# Nanobody mutations against a bacterial MOSC domain-containing protein

Target, a bacterial MOSC domain-containing protein: MDTAQQVTLAAKKGIVGNANWGGWRQVTIMEKEIWESVTSSLGVTLDPSTRRANLMVSGIELAHSRDKVVSIGGVRIKMVNETAPCNLMEEACPGLEDALKPNWRGGAFGYVIDDGEITVGDDVCWVEEEA

Starting nanobody, numbered sequentially along the chain: QVQLQESGGGVVGPGGSLRLACAFSGRISDILIAAWFRQTPGEERDFVAAIYTSDDYTSYGDFVEGRFTITRDNAKNTVNLQMNFLKPEDTADYYCAAMTSDNRTGEFDYWGQGTQVTVSS

Computed backbone of the complex, before any changes:
Amino acid sequence: MDTAQQVTLAAKKGIVGNANWGGWRQVTIMEKEIWESVTSSLGVTLDPSTRRANLMVSGIELAHSRDKVVSIGGVRIKMVNETAPCNLMEEACPGLEDALKPNWRGGAFGYVIDDGEITVGDDVCWVEEEA
Amino acid sequence: QVQLQESGGGVVGPGGSLRLACAFSGRISDILIAAWFRQTPGEERDFVAAIYTSDDYTSYGDFVEGRFTITRDNAKNTVNLQMNFLKPEDTADYYCAAMTSDNRTGEFDYWGQGTQVTVSS
Repeated sequence: MDTAQQVTLAAKKGIVGNANWGGWRQVTIMEKEIWESVTSSLGVTLDPSTRRANLMVSGIELAHSRDKVVSIGGVRIKMVNETAPCNLMEEACPGLEDALKPNWRGGAFGYVIDDGEITVGDDVCWVEEEA
Repeated sequence: QVQLQESGGGVVGPGGSLRLACAFSGRISDILIAAWFRQTPGEERDFVAAIYTSDDYTSYGDFVEGRFTITRDNAKNTVNLQMNFLKPEDTADYYCAAMTSDNRTGEFDYWGQGTQVTVSS
């Protein structure tokens, strides 16, 4: 996954130019704080792109976020389920897979509700559940 | 845990229509996403369509181009794929799949046996 400062999101599709375009995992998200904590406890320096999540965000907790809606720069994403790590994480660093398995620490995926552009530094917050 | 059975495949001419059905049994209340994939011999499975059980949100592979519609029938515990304007390129084995709430990877856990769709030119 490429590192980008700004991405375009399309409702019902995902991130423009991303391999997940039009699929069931339209956006994958990981918590920056979790990545930092895990790599620190393993004593390694790994680029966040190693996890291969589309977006790395801070200031929210993804654990148990199924059916919640997150707003990132005003673009809403409905959270569906976790994305626990696979063996590629263990191949990148011994112990990484196990460290990311619990409590949605490997991140989560969702689908895109709104069209829009988001930029590094945009606000991230949970949205009240819609009826 | 969850069992899936496809039906509705067959042979049609170009421009024709078929309706596939996937019947679910077992722990069906645990299903988060139901989907259809297709595969031709020697190729990887292609994503066709998905429906999210919480809100009936749908997504489609780009090749669908508005020709297919995935729907859910809760009374029959089925997920259906209405396929219109069929092309020879749509010839494949079609598989239904389910992702359950126990899923942790974001991949589909349960798969049907497949049903053949043949669009003769």

All structures and outcomes described here are computed predictions rather than measurements.

## A50I, S54Y and T100E

Together, A50I, S54Y and T100E are predicted to be damaging relative to the starting sequence. I50 packs against target W24, Y54 trades a hydrogen bond to target D67 for bonds to R66 and N81, and E100 finds no stable partner. The binder shifts its pose, perhaps to accommodate the added bulk.

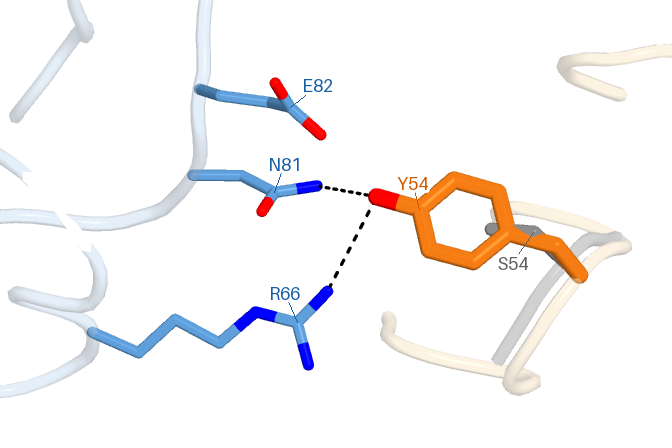
S54Y near target R66, N81 and E82, with the parent superposed on the new pose (old side chain gray, new orange, target blue). The close-ups each come from a single predicted structure, whose polar contacts are dashed; the text goes by what most predictions agree on, which may be fewer bonds.

## R104Y, G106Y and E107Y

Introducing R104Y, G106Y and E107Y into CDR3 causes a large predicted loss. The variant cannot be placed reliably, but plausible causes include crowding at position 106 and removal of the salt bridges from R104 to target E82 and E107 to target R25.

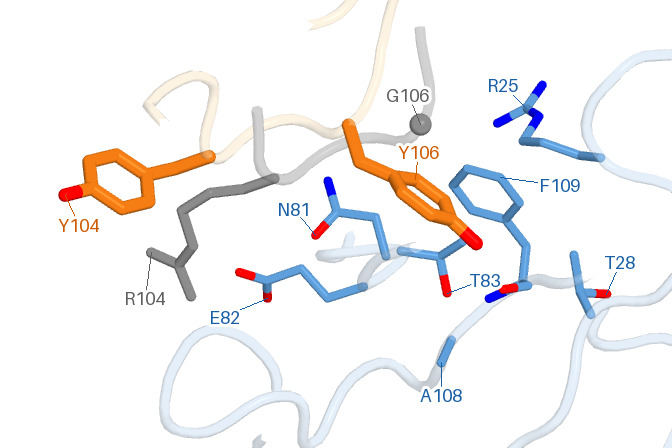
R104Y and G106Y superposed on the parent pose, near target R25, E82 and T83.

## Y52F, S101R and T105D

The combination of Y52F, S101R and T105D is predicted to be advantageous and becomes the parent sequence. In CDR2, F52 gives up a hydrogen bond to the target W24 backbone and packs against W24, V80 and Y111, a hydrophobic patch that may suit phenylalanine. D105 keeps the backbone bond to target R25, while R101 approaches the like-charged target R66. No single mutation can be credited.

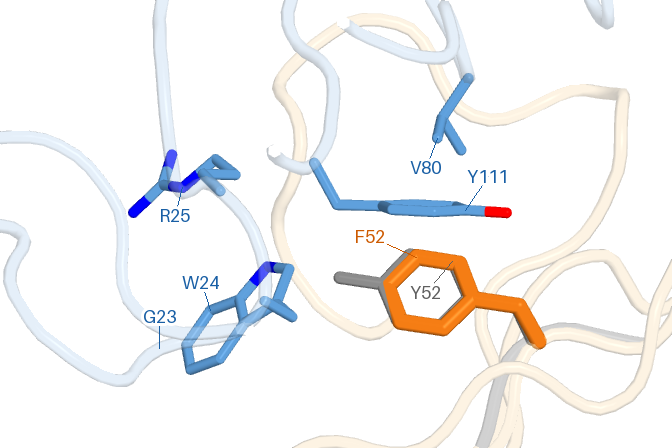
Y52F among target W24, V80 and Y111.

## T58Q and G106V

T58Q with G106V gives a predicted loss. Neither residue at position 58 steadily engages the target. V106 loses glycine's backbone hydrogen bonds to target W24 and R25, and binder N103 and R104 also lose hydrogen bonds, suggesting that the side chain distorts CDR3.

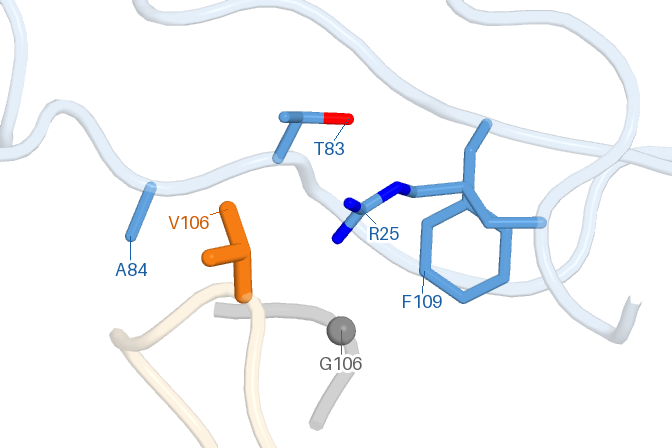
G106V near target R25, T83 and A84.

## F52R and N103S

The pair F52R and N103S is predicted to be severely damaging. No dependable pose emerges, although placing a charge where F52 meets target W24, V80 and Y111 is a likely cost.

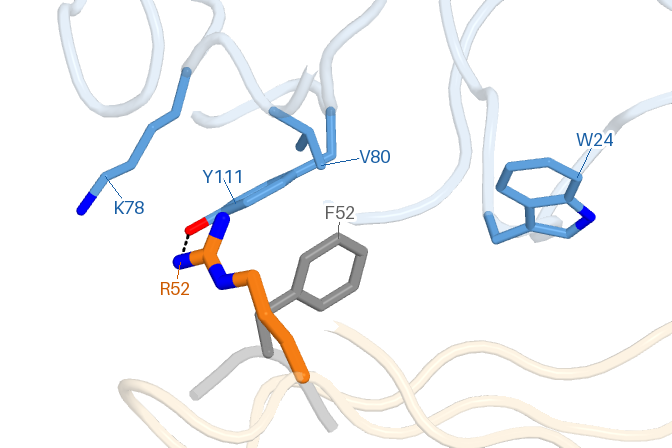
F52R beside target W24, K78, V80 and Y111.

## N103G and E107V

A predicted loss follows from N103G and E107V. G103 preserves the backbone bond to target N81, whereas V107 cannot form the salt bridge to target R25, making that missing charge pair the likelier cause.

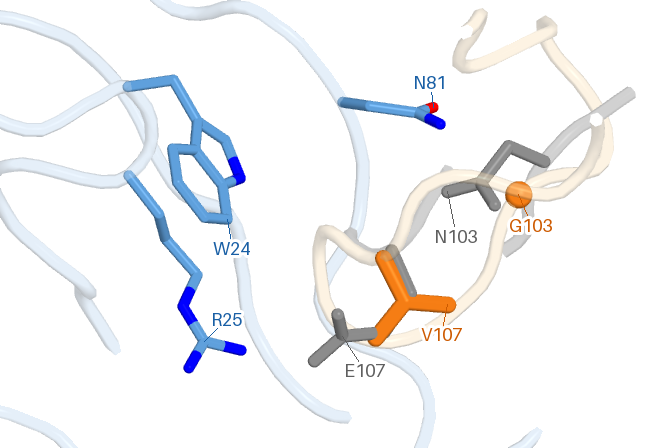
N103G and E107V with target W24, R25 and N81.

## F52Y, S59A and D105F

The variant carrying F52Y, S59A and D105F is predicted to be damaging. Y52 regains its bond to the target W24 backbone, but A59 lacks the hydroxyl that bonds to target G23. F105 rests against target A84 and loses the backbone bond to target R25. The lost polar contacts may outweigh the new ones.

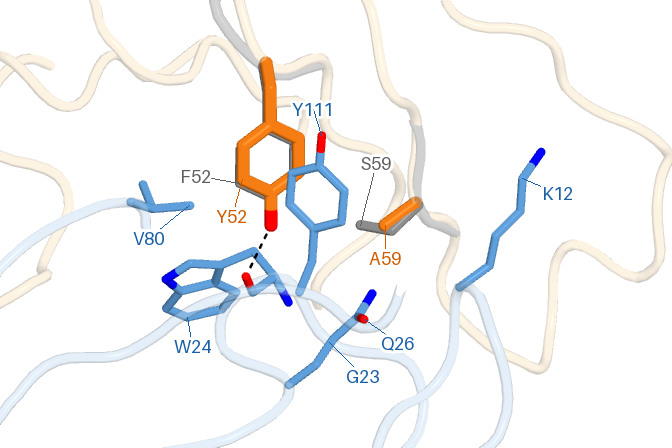
F52Y and S59A near target G23, W24 and Y111.

## I33E and G106E

I33E and G106E produce a large predicted loss. In the parent, I33 of CDR1 packs against target W24, V80 and F109. The variant adopts another pose, pairing E33 with target R25 and E106 with target R51. These salt bridges apparently cannot replace the hydrophobic packing and glycine's backbone bonds.

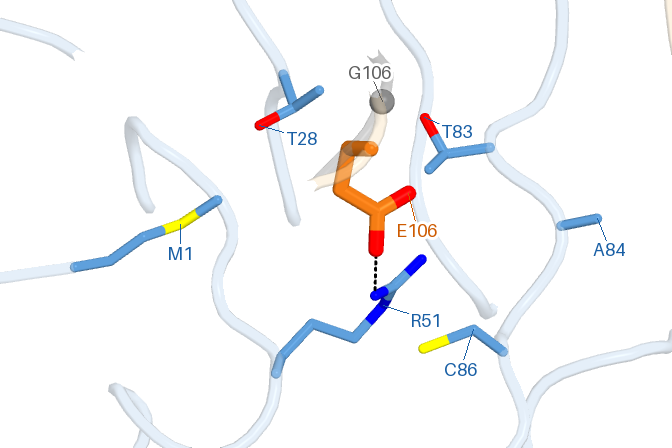
G106E near target R51 and T83, with the parent superposed on the new pose.

## D55W, N103D and F108L

Combining D55W, N103D and F108L is predicted to be damaging. W55 lies against target K78 and Y111 but forfeits aspartate's salt bridge and hydrogen bond to them. D103 still bonds to target N81, and L108 still contacts target W24. Despite some new contacts elsewhere, the links from S59 to target G23 and R104 to target E82 disappear, which may add to the cost.

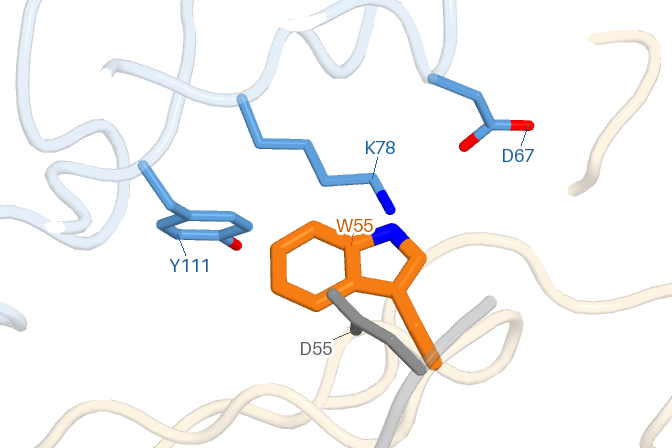
D55W beside target D67, K78 and Y111.

## Y57F and F108M

Y57F and F108M yield a predicted gain, and both enter the parent sequence. F57 keeps its packing against target K12 and Y111 while shedding hydrogen bonds to target K12 and Q26. M108, like phenylalanine, sits against target W24. The hydroxyl seems dispensable, but the contacts do not explain the gain.

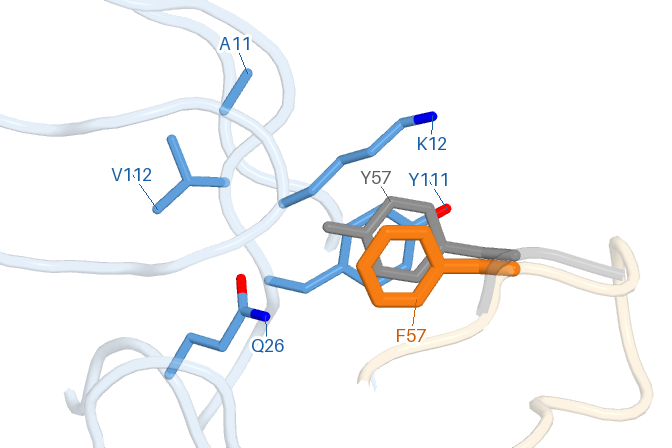
Y57F near target K12, Q26 and Y111.

## N103R and D105S

N103R with D105S is predicted to be damaging. Their respective backbone bonds to target N81 and R25 vanish, suggesting that these side chains influence how the loop sits. Framework D62 also loses contact with target K13 and W21.

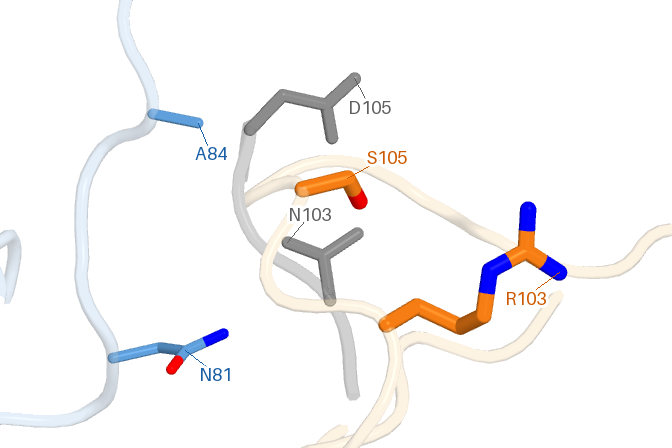
N103R and D105S with target N81 and A84.

## R101E, R104Y and G106K

R101E, R104Y and G106K together bring a predicted loss. E101 removes the like-charge pairing with target R66, but Y104 only grazes target E82 and A84, giving up arginine's salt bridge and hydrogen bonds. K106 reaches target C86 while losing the backbone bond to target W24. Binder D62 and N103 lose bonds too, so the cost may be spread widely.

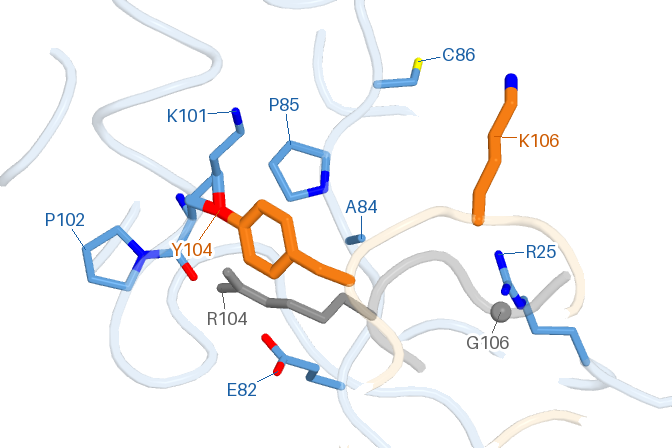
R104Y and G106K near target R25, E82, A84 and C86.

## F52E, N103S and D105S

A large predicted loss accompanies F52E, N103S and D105S. E52 no longer packs against target W24 or Y111 and brings a negative charge near target D67, probably a poor exchange. S103 retains the backbone bond to target N81, but position 105 loses its bond to target R25, as does S59 to target G23.

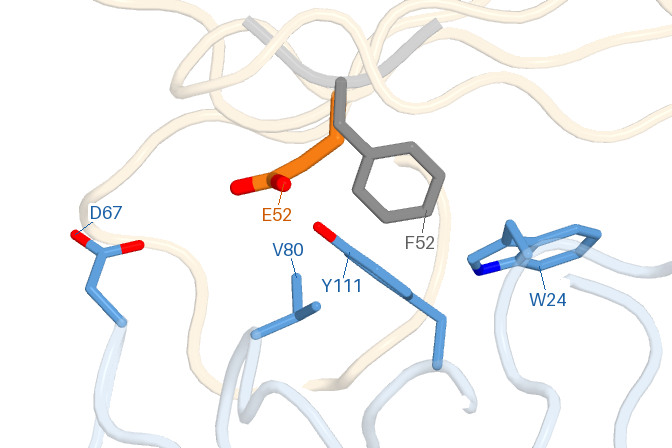
F52E among target W24, D67, V80 and Y111.

## F52Y and R104Y

Pairing F52Y with R104Y is predicted to be damaging. Y52 keeps the packing and adds a bond to the target W24 backbone. Y104 holds on to target A84 but loses the salt bridge to target E82 and the bond to target K101, possibly with too little compensation in this variant.

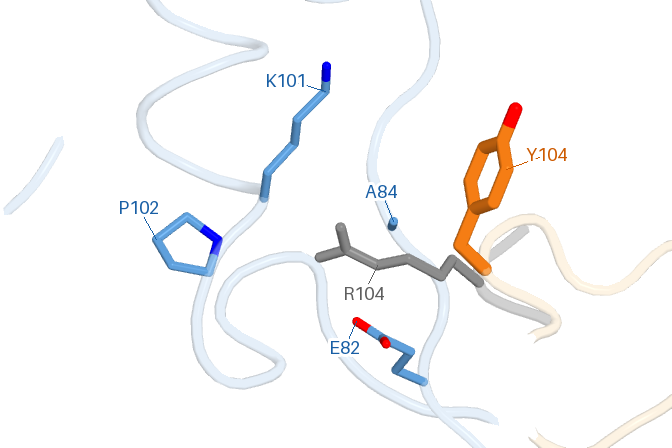
R104Y near target E82, A84 and K101.

## N103S and R104Y

N103S with R104Y is predicted to be advantageous, giving a new parent sequence. Y104 abandons arginine's polar contacts and packs against target A84 and C86. The backbone bond to target N81 passes from position 103 to binder R101. Although G106 loses its bond to target R25, D105 gains a salt bridge to target R51 and a backbone bond to target A84. This reorganization may explain the gain, and the earlier losses with R104Y suggest that its value depends on the accompanying mutations.

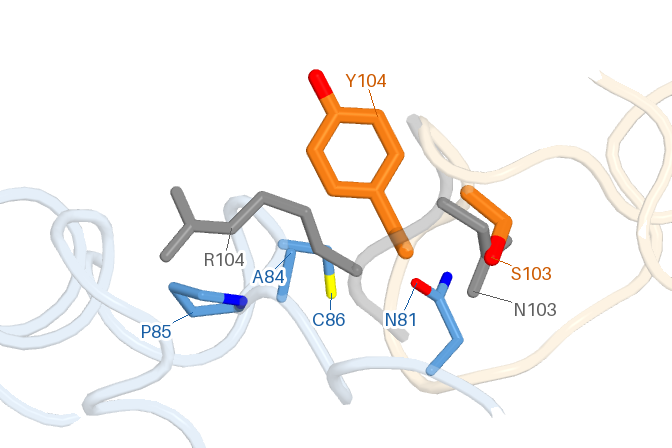
N103S and R104Y near target N81, A84 and C86, with the parent superposed on the new pose.

## D105A and E107K

D105A and E107K lead to a large predicted loss. The salt bridges to target R51 and R25 both disappear, and lysine adds positive charge to a loop facing these arginines. Poor charge complementarity is a likely cause, compounded by lost contacts at binder D62, R101 and Y104.

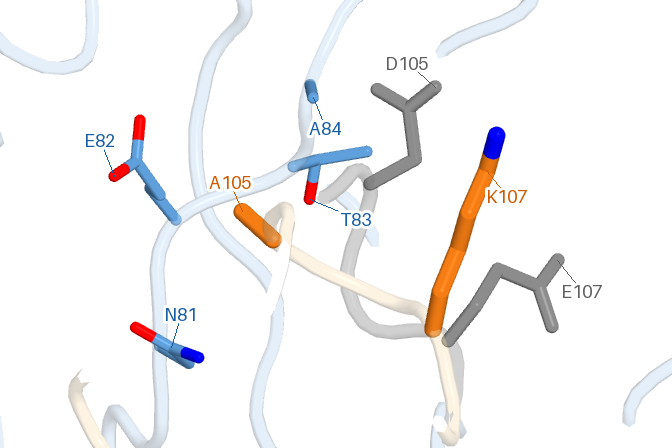
D105A and E107K with target E82, T83 and A84, with the parent superposed on the new pose.

## Final design and target preferences

The best design carries Y52F, Y57F, S101R, N103S, R104Y, T105D and F108M. It shows a large predicted gain over the start and a confidently modelled interface.

Final sequence: QVQLQESGGGVVGPGGSLRLACAFSGRISDILIAAWFRQTPGEERDFVAAIFTSDDFTSYGDFVEGRFTITRDNAKNTVNLQMNFLKPEDTADYYCAAMTRDSYDGEMDYWGQGTQVTVSS

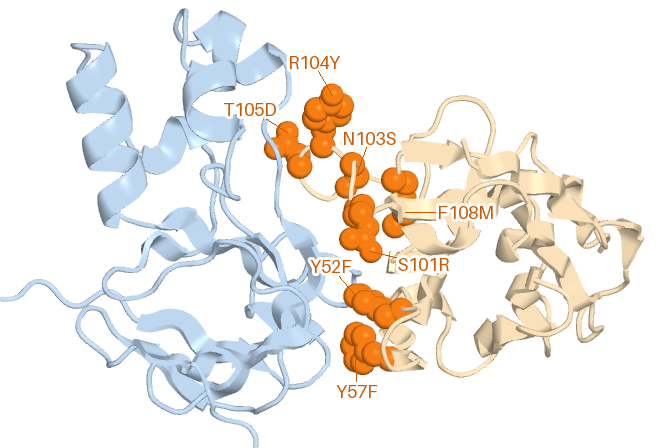
The final complex, with the target pale blue, the binder pale orange and mutated side chains as orange spheres.

Because mutations are always combined, preferences at single positions are inferred. The predictions favor hydrophobic side chains around target W24, supplied by binder I33, F37, F47, F52 and M108, with phenylalanines at 52 and 57 against target Y111. Around this core, they favor acidic residues facing the target's basic ones: D55 with K78, D62 with K13, D105 with R51 and E107 with R25. Small hydroxyl side chains at binder 54 and 59 provide hydrogen bonds, and CDR3 fares best with glycine at 106 and with Y104 accompanied by S103.

The predictions disfavor charge at binder positions 33 and 52, added bulk at 106, and removal of the acidic side chains at 55, 105 and 107.